# Reshaping an antibody Fv against MTBMA_c00490

The starting design was an antibody Fv that rested mostly on loops of MTBMA_c00490, an uncharacterized protein from Methanothermobacter marburgensis, with its light chain reaching onto a helical patch.

Target sequence: MEVFDMKSFLGDEVIVRQSSGYSCGPAALATVLRNLGVHCSEAELAELAGTDESGTTMYGLILAATSKGVSARGVRMEISDLRRNHIAFVRYGDTAHYTVVLSVDDRNITLADPAMGRIRIRRDIFSKIFTGNVLVVEREED

Starting design: VH: QVQLQESGPGLVKPSQTLSLTCSFSGFSLSTSAYGVGWIRQPSGKGLEWLAHIYWDDDKKYNPSLKSRLTISKDTSKNQVSLKITSVTAADTAVYFCARSLWMIHLFDSWGQGTLVTVSS VL: DIQMTQSTSSLSASVGDRVTITCRASQSIDFYLNWYQQKPGKAVKLLIYWADVLESGVPSRFSGSGSGTDYTLTISSLQQEDFATYFCQQSLSSPWTFGQGTKLEIK

The two are predicted to dock like this:
């Protein structure tokens, strides 16, 4: 039985899971940094980003990312613009959440979600909660 | 397969404390962002949410009942407990436990319920 | 608290009928509306979440619609197993409140 056709399943990527209801930002950033070859903990990133019980601002995540030597910027996107390692900002009622895009195809999005693990969700369902705000994290060019 | 099962005393006298236990399998509160909540249904009436506890020990209570409710978990046993103090006949109901996703406040798996009658 | 009202407490219908059950919120709940099915002696079953998304394994004859304050559950061709009580529930803000239920009975 699955909610939203979302289902945890195993894959090759390491997903940093959130340790509390407000640490999804640092966990998402840790996942993406790991995929870029930069290893740091959720706890370290939470300190750098200024995470508290209200959550984490995108500006805070940008500061944390740049202190780890990668570039980061906030961008508005449509679902069709989402690519692997984009950190999407979503909202469900008064709850805000960061989740990592692994892939997008014509019907589904696969996420490395700090709360749920690796999940697949239909694009039309994701569109109900996606704010259009995305954190893009990239290694700098040589 | 996700399963939840309630256990309780069946019969409780007025003014006593009602204790309920939810035993579950197919998920864990140690490594996943789930919660377990309690919902009750008086005979012939609707459903009333009582309380939730989440994997990170965050707890939410229905404000109308908060002073009488205590929710707790034993993660190693996959159990969640609810206590309701100072019960009256108005607390006679079927009590359900159900799983919820932390961020998404809906109940995707339910137990079958346990009847508790408050009577002299 | 957001109050959920199901104005019809009981509805009689025959197998094959199209049935609509309504639910109204005391304030806008956007799409944060879920539908549940309850049969005596059985676990409550989630049918529809976020107003119109069908839960996995639920027959396609069930559908949901609505926005703002007014929501409906529709069963397009009623089956014998669909006679049950149906509850709406809002998931926008705590406390997570339910409607009073609509009992669907055999005519």
């Amino acid at each position: 039985m699955e909610v939203f056709d979302m289902k945890s399943f195993l894959g090759d990527e390491v997903i940093v899971r959130q340790s509390s209801g407000y640490s999804c930002g640092p966990a998402a950033l840790a996942t993406v940094l790991r995929n870029l070859g930069v290893h740091c903990s959720e706890a370290e990133l939470a300190e750098l980003a200024g995470t508290d019980e209200s959550g984490t601002t995108m500006y805070g995540l940008i500061l944390a990312a740049t202190s780890k030597g990668v570039s980061a910027r906030g961008v508005r996107m449509e679902i069709s613009d989402l690519r692997r390692n984009h950190i999407a900002f979503v909202r469900y009622g008064d709850t805000a959440h960061y989740t990592v895009v692994l892939s997008v195809d014509d019907r589904n999005i696969t996420l490395a979600d700090p709360a749920m693990g690796r999940i697949r969700i239909r694009r039309d369902i994701f569109s109900k909660i996606f704010t259009g705000n995305v954190l893009v994290v990239e290694r700098e060019e040589d | 397969q996700v399963q939840l099962q309630e256990s309780g005393p069946g019969l409780v006298k007025p003014s006593q404390t009602l204790s309920l236990t939810c035993s579950f399998s197919g998920f864990s509160l140690s490594t996943s962002a789930y919660g377990v909540g309690w919902i009750r249904q008086p005979s012939g009436k609707g459903l009333e949410w009582l309380a939730h506890i989440y994997w990170d020990d965050d707890k939410k209570y229905n404000p109308s009942l908060k002073s009488r409710l205590t929710i707790s978990k034993d993660t190693s046993k996959n159990q969640v407990s609810l206590k309701i103090t100072s019960v009256t006949a108005a607390d006679t109901a079927v009590y359900f436990c159900a799983r919820s996703l932390w961020m998404i406040h809906l109940f995707d798996s339910w137990g079958q319920g346990t009847l508790v009658t408050v009577s002299s | 608290d957001i109050q959920m009202t199901q104005s019809t407490s009981s509805l009689s219908a025959s197998v094959g009928d199209r049935v609509t059950i309504t639910c109204r919120a005391s304030q806008s709940i956007d799409f944060y509306l879920n539908w549940y099915q309850q049969k005596p002696g059985k676990a409550v079953k989630l049918l529809i979440y976020w107003a119109d998304v069908l839960e996995s394994g639920v027959p396609s004859r069930f559908s949901g619609s609505g926005s703002g304050t007014d929501y409906t559950l529709t069963i397009s061709s009623l089956q014998q197993e669909d006679f049950a009580t149906y509850f709406c529930q809002q998931s926008l803000s705590s406390p997570w409140t339910f409607g009073q239920g609509t009992k669907l009975e055999i005519k």

All structures and binding effects described here were predicted by computation, and none was measured experimentally. Residues are numbered sequentially along each chain, not by an antibody scheme.

Target Y92 sat between the chains, touched by heavy-chain M103 and I104 and light-chain Y32 and W50. On one side, light-chain W50 also covered target F4, I125, K128 and I129, and light-chain D52 formed a salt bridge with that lysine. On the other, the heavy-chain loops met target S20, G21, A115 and M116.

## Trial 1: heavy-chain D56N+M103N

With heavy-chain D56N+M103N, the design ranked about the same as the parent sequence, meaning the best design so far, and was not kept. Position 56 lost its hydrogen bond to the target G21 backbone. N103 gave up methionine's contacts with target Y92 and H97 but hydrogen-bonded through its backbone to target T95. New heavy-chain contacts with target M1 may have offset the losses.

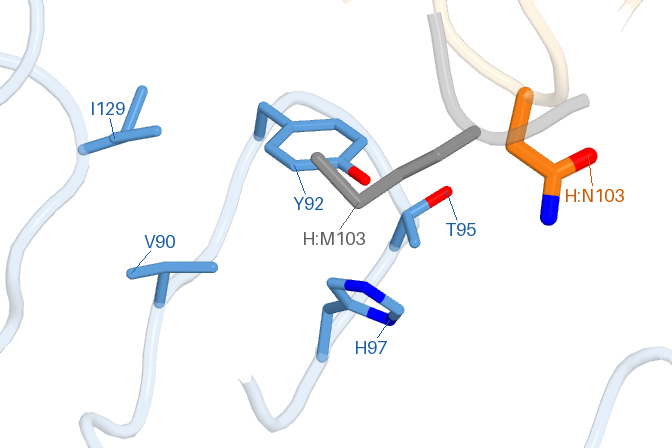
Heavy-chain M103N is shown near target Y92, T95 and H97, with the old side chain gray, the new one orange and target residues blue. In every panel, a dashed line is a polar contact in that particular model; the discussion ignores those that don't recur across predictions.

## Trial 2: heavy-chain M103T+H105N and light-chain L92N

Heavy-chain M103T+H105N with light-chain L92N ranked far worse. Heavy-chain M103 had lain against target Y92, T95 and H97, H105 had only grazed the target, and light-chain L92 had met target G93. The variant could not be placed reliably, so lost hydrophobic packing is only a possible cause.

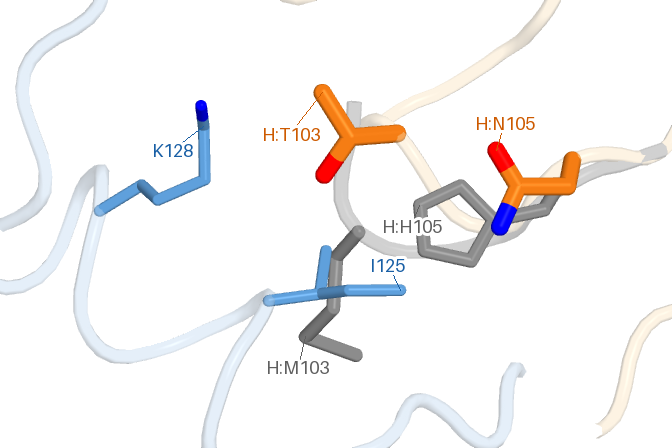
Heavy-chain M103T+H105N appears near target I125 and K128, with the old binder overlaid on the new pose.

## Trial 3: heavy-chain L101P+W102F+I104G

The heavy-chain swaps L101P+W102F+I104G ranked far worse and gave no trustworthy binding mode. Previously, L101 had touched target M116, W102 target G21, T95 and A115, and I104 target F4 and Y92. Proline and glycine together may have altered the shape of CDR-H3 while its packing surface shrank.

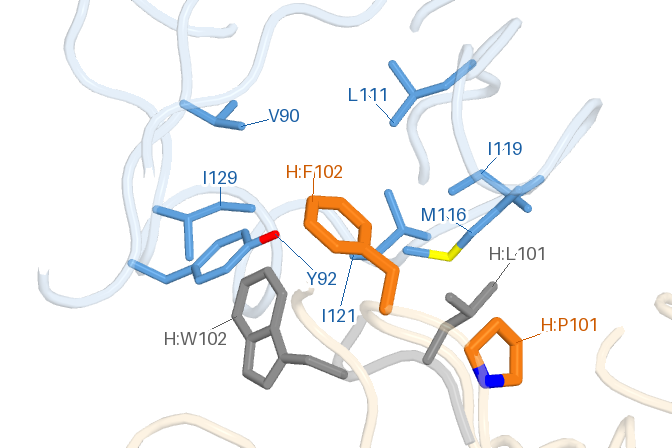
Heavy-chain L101P+W102F is drawn with target Y92 and M116, the old binder superposed on the new pose.

## Trial 4: heavy-chain S32A+I104R+H105N

Heavy-chain S32A+I104R+H105N left the ranking essentially unchanged and was set aside. Where serine had brushed target R17, A32 made a backbone hydrogen bond to it and touched target A115. R104 traded target F4 and Y92 for M1, and N105 made no lasting contact. Gains and losses may have cancelled.

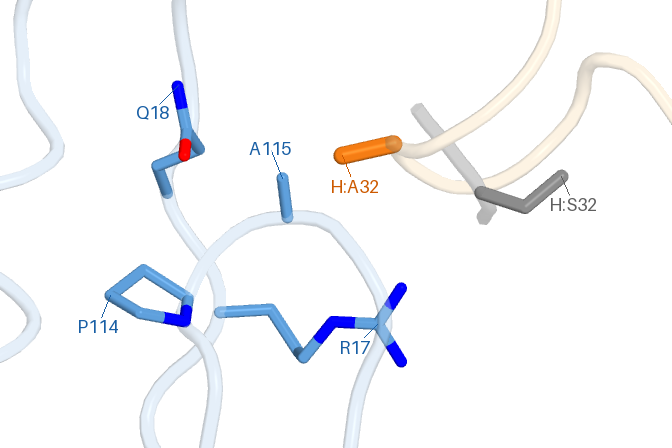
Heavy-chain S32A is shown with target R17, Q18, P114 and A115.

## Trial 5: light-chain W50E

The single swap light-chain W50E ranked far worse. Tryptophan had spanned target F4, Y92, I125, K128 and I129 and hydrogen-bonded to Y92, whereas glutamate gave no dependable pose. A small charged group probably could not replace a broad ring on this largely nonpolar surface, even with a lysine nearby.

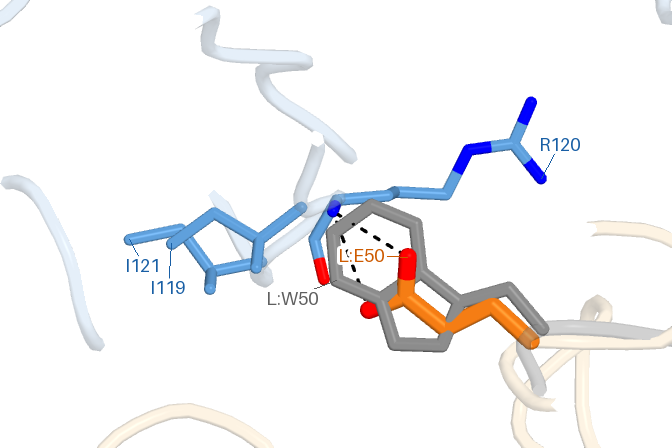
Light-chain W50E appears with target I119, R120 and I121, the old binder overlaid on the new pose.

## Trial 6: heavy-chain W102S+H105M and light-chain D52E

Combining heavy-chain W102S+H105M with light-chain D52E produced a design that ranked far worse. The swaps removed the ring lying against target G21, T95 and A115, replaced a marginal histidine and lengthened the acid paired with target K128. The resulting pose was too uncertain to show which change mattered.

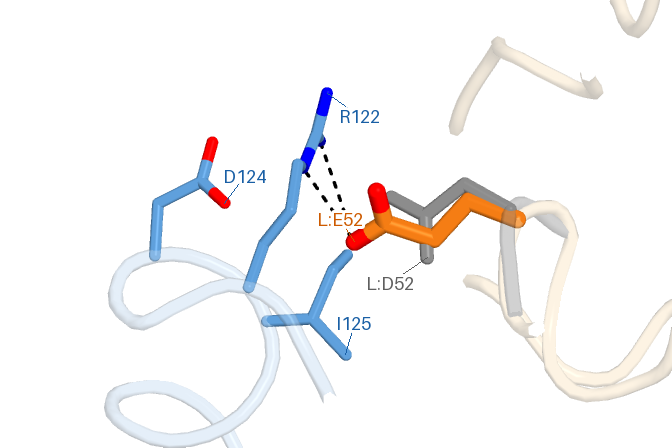
Light-chain D52E is drawn near target R122, D124 and I125, with the old binder superposed on the new pose.

## Trial 7: heavy-chain A33W and light-chain Y32W+Y49F

Heavy-chain A33W with light-chain Y32W+Y49F ranked worse. Heavy-chain W33 reached beyond target A115 to M6, R17 and M116. Light-chain W32 added target R91 and I129 but lost the hydrogen bond to the G93 backbone, while light-chain F49 moved from target F4 to M1, V3 and I125. Wider contact did not improve predicted binding, perhaps because the extra bulk fitted poorly.

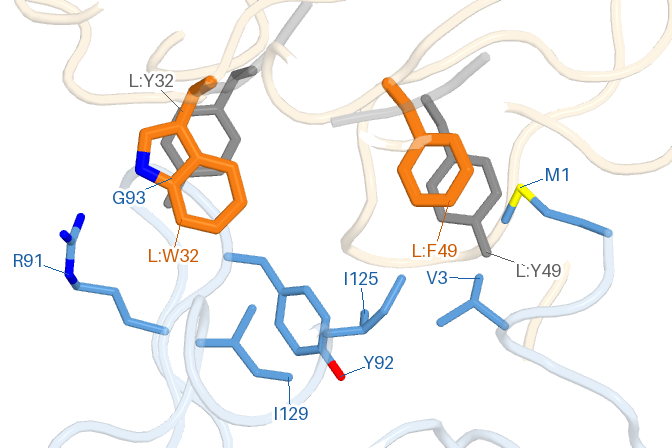
Light-chain Y32W+Y49F is shown among target M1, V3, R91, Y92, G93, I125 and I129.

## Trial 8: light-chain Y49L

Light-chain Y49L ranked about level with the parent sequence and was not retained. This framework position switched from target F4 to V3, and light-chain S56 gained hydrogen bonds to the backbone of target M1 and E2. Heavy-chain W102 and M103 lost some packing, suggesting an even trade.

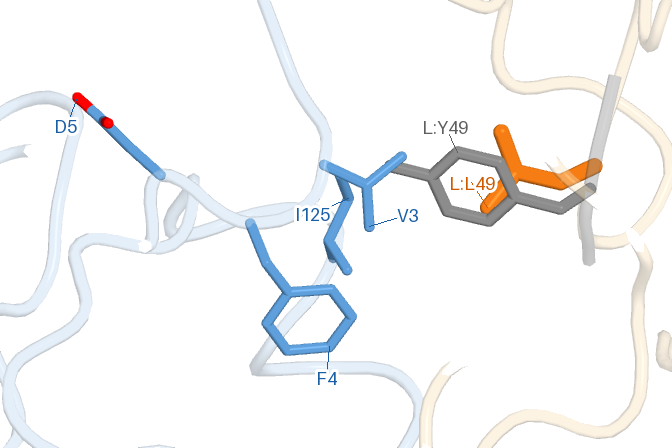
Light-chain Y49L appears beside target V3, F4, D5 and I125.

## Trial 9: heavy-chain T31E and light-chain L92Y

The pairing of heavy-chain T31E and light-chain L92Y ranked worse. Glutamate, like threonine, only skimmed target R17 and formed no salt bridge. Tyrosine loosened leucine's contact with target G93, while heavy-chain W102 left target A115 and heavy-chain M103 left target Y92 and T95. That weaker central packing may explain the drop.

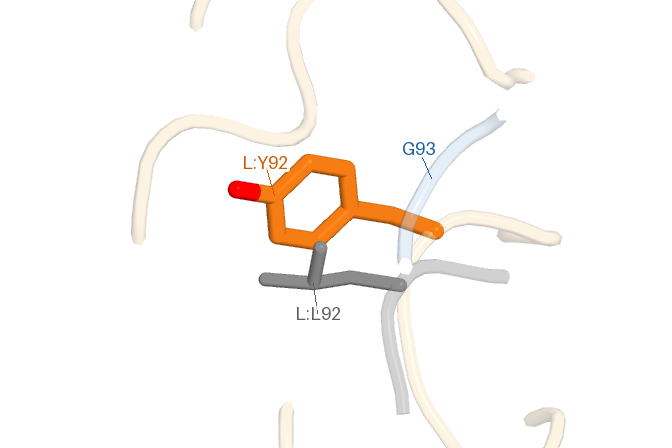
Light-chain L92Y is shown next to target G93.

## Trial 10: light-chain Y32W

Alone, light-chain Y32W ranked about the same, and the parent sequence stood. The ring stayed against target Y92 and G93 without tyrosine's hydrogen bond. The pose shifted, exchanging the salt bridge from light-chain D52 to target K128 for one from heavy-chain D108 to target K7. This swap by itself therefore seems not to explain trial 7.

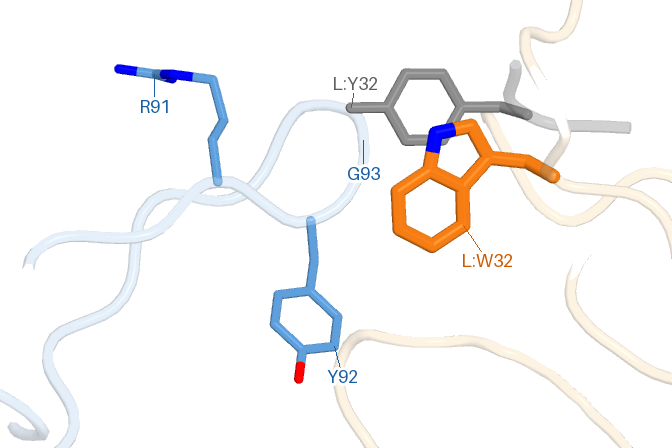
Light-chain Y32W is drawn with target R91, Y92 and G93.

## Trial 11: heavy-chain L101P

Heavy-chain L101P made no real difference to the ranking and was dropped. Proline left target M116 and grazed M1 and F4, while heavy-chain Y34 gained hydrogen bonds to target F4 and D5. Since proline was tolerated, the fall in trial 3 probably required at least one of the accompanying swaps.

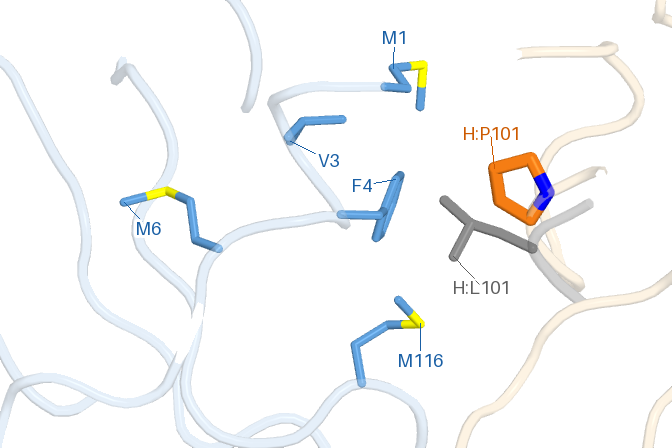
Heavy-chain L101P appears with target M1, F4 and M116.

## Trial 12: heavy-chain S32A+W55F and light-chain Y32F

Heavy-chain S32A+W55F with light-chain Y32F ranked better and became the parent sequence. Heavy-chain A32 settled against target Q18 and A115, replacing serine's glancing contact with R17. Heavy-chain F55 covered target S19 as well as S20. Light-chain F32 kept target Y92 and G93 while shedding the hydroxyl and its hydrogen bond. Smaller, less polar side chains may have fitted these loops more closely, though no swap can be credited separately.

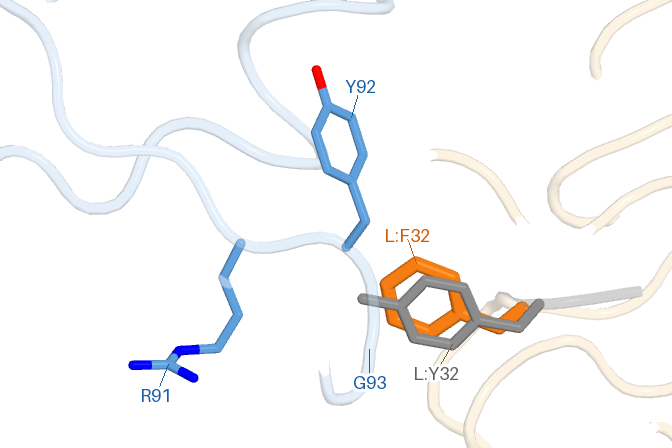
Light-chain Y32F is shown beside target R91, Y92 and G93.

## Trial 13: heavy-chain W102H+H105N

Adding heavy-chain W102H+H105N gave a design that ranked better, and both swaps were carried forward. Tryptophan had lain against target Q18, G21 and A115. Histidine instead nestled among target Y92, H97, A115 and M116, hydrogen-bonding to Y92 and H97, although heavy-chain M103 lost touch with both. Position 105 had no persistent contact before or after, so the compact polar ring is the likelier, but unisolated, cause.

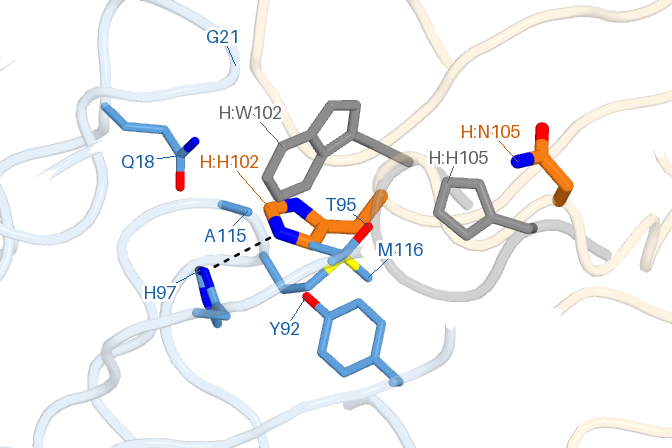
Heavy-chain W102H+H105N is drawn with target Y92, H97, A115 and M116.

## Trial 14: heavy-chain I104R

Heavy-chain I104R ranked better and joined the parent sequence. Isoleucine had touched target Y92, whereas arginine found no stable partner on the target. Heavy-chain M103 regained target Y92, and heavy-chain H102 lost target H97. These contacts do not clearly explain the gain.

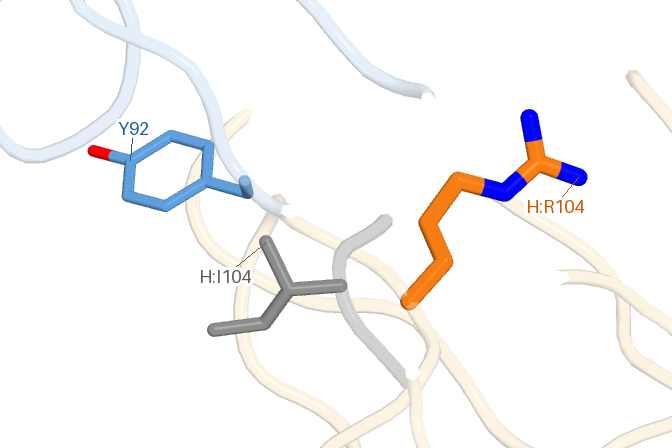
Heavy-chain I104R appears near target Y92.

## Trial 15: heavy-chain R104L

With heavy-chain R104L the design ranked slightly worse, so arginine stayed. Leucine made contact with target F4 and Y92, but heavy-chain M103 and light-chain W50 both lost their packing against that tyrosine. In this background, a hydrophobic residue at 104 may have competed with its neighbours for the ring.

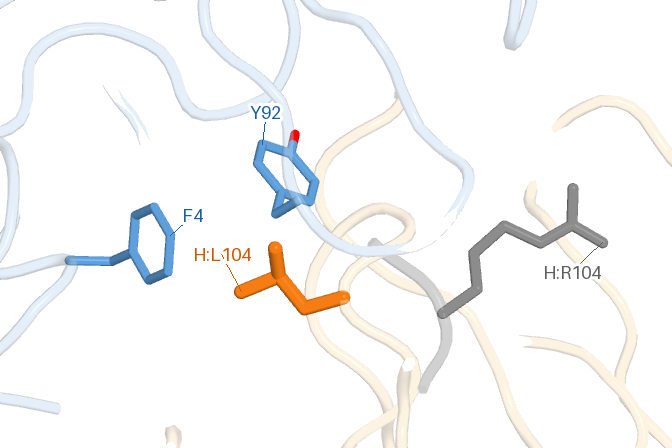
Heavy-chain R104L is shown with target F4 and Y92, the old binder overlaid on the new pose.

## Trial 16: heavy-chain Y54T+H102S

Heavy-chain Y54T+H102S ranked slightly worse and was not adopted. Threonine lost tyrosine's contact with target G21. Serine hydrogen-bonded to target Y92 through its backbone but lacked histidine's packing against target Y92, A115 and M116. New contacts, including heavy-chain M103 with target M116, may have softened the loss.

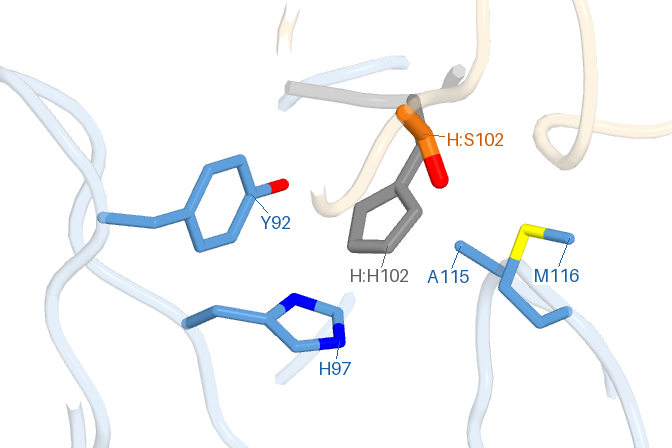
Heavy-chain H102S is drawn among target Y92, H97, A115 and M116.

## Final design: heavy-chain S32A+W55F+W102H+I104R+H105N and light-chain Y32F

The best design came from trial 14. It ranked far better than the start, and its interface was predicted with confidence.

Final design: VH: QVQLQESGPGLVKPSQTLSLTCSFSGFSLSTAAYGVGWIRQPSGKGLEWLAHIYFDDDKKYNPSLKSRLTISKDTSKNQVSLKITSVTAADTAVYFCARSLHMRNLFDSWGQGTLVTVSS VL: DIQMTQSTSSLSASVGDRVTITCRASQSIDFFLNWYQQKPGKAVKLLIYWADVLESGVPSRFSGSGSGTDYTLTISSLQQEDFATYFCQQSLSSPWTFGQGTKLEIK

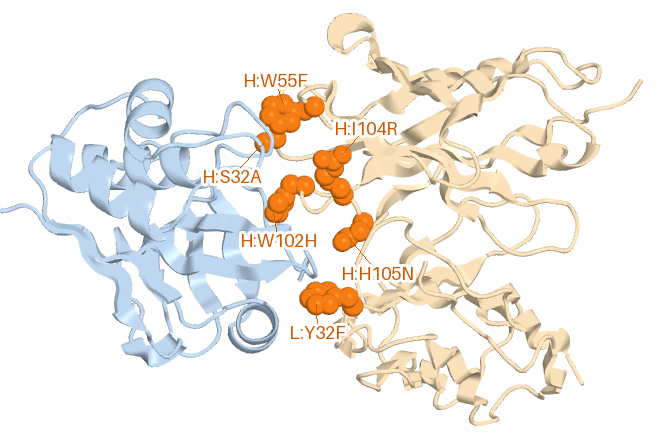
The whole final complex is shown with the target pale blue, the binder pale orange and side chains that differ from the start as orange spheres.

## What the target wants from a binder

The predictions favored surrounding target Y92 with heavy-chain H102 and M103 and light-chain F32 and W50. Light-chain 50 suited a broad aromatic that also covered target I125, K128 and I129, with light-chain D52 pairing with the lysine. Light-chain 32 did well with a ring lacking the hydroxyl, and heavy-chain 102 with a compact ring able both to pack and to hydrogen-bond.

Against target Q18 to G21 and A115 to M116, the favored arrangement was alanine at heavy-chain 32 and 33, aromatics at 54 and 55, and aspartate at 56, although that evidence came from combined swaps. Heavy-chain 104 preferred arginine to isoleucine or leucine in the final background, despite making no lasting contact.

The predictions argued against an acid at light-chain 50, against stripping several packing side chains at once in and around CDR-H3, and against assuming that more bulk means a better fit. Both combinations that replaced light-chain L92 also lost ground, making leucine the safer choice beside target G93.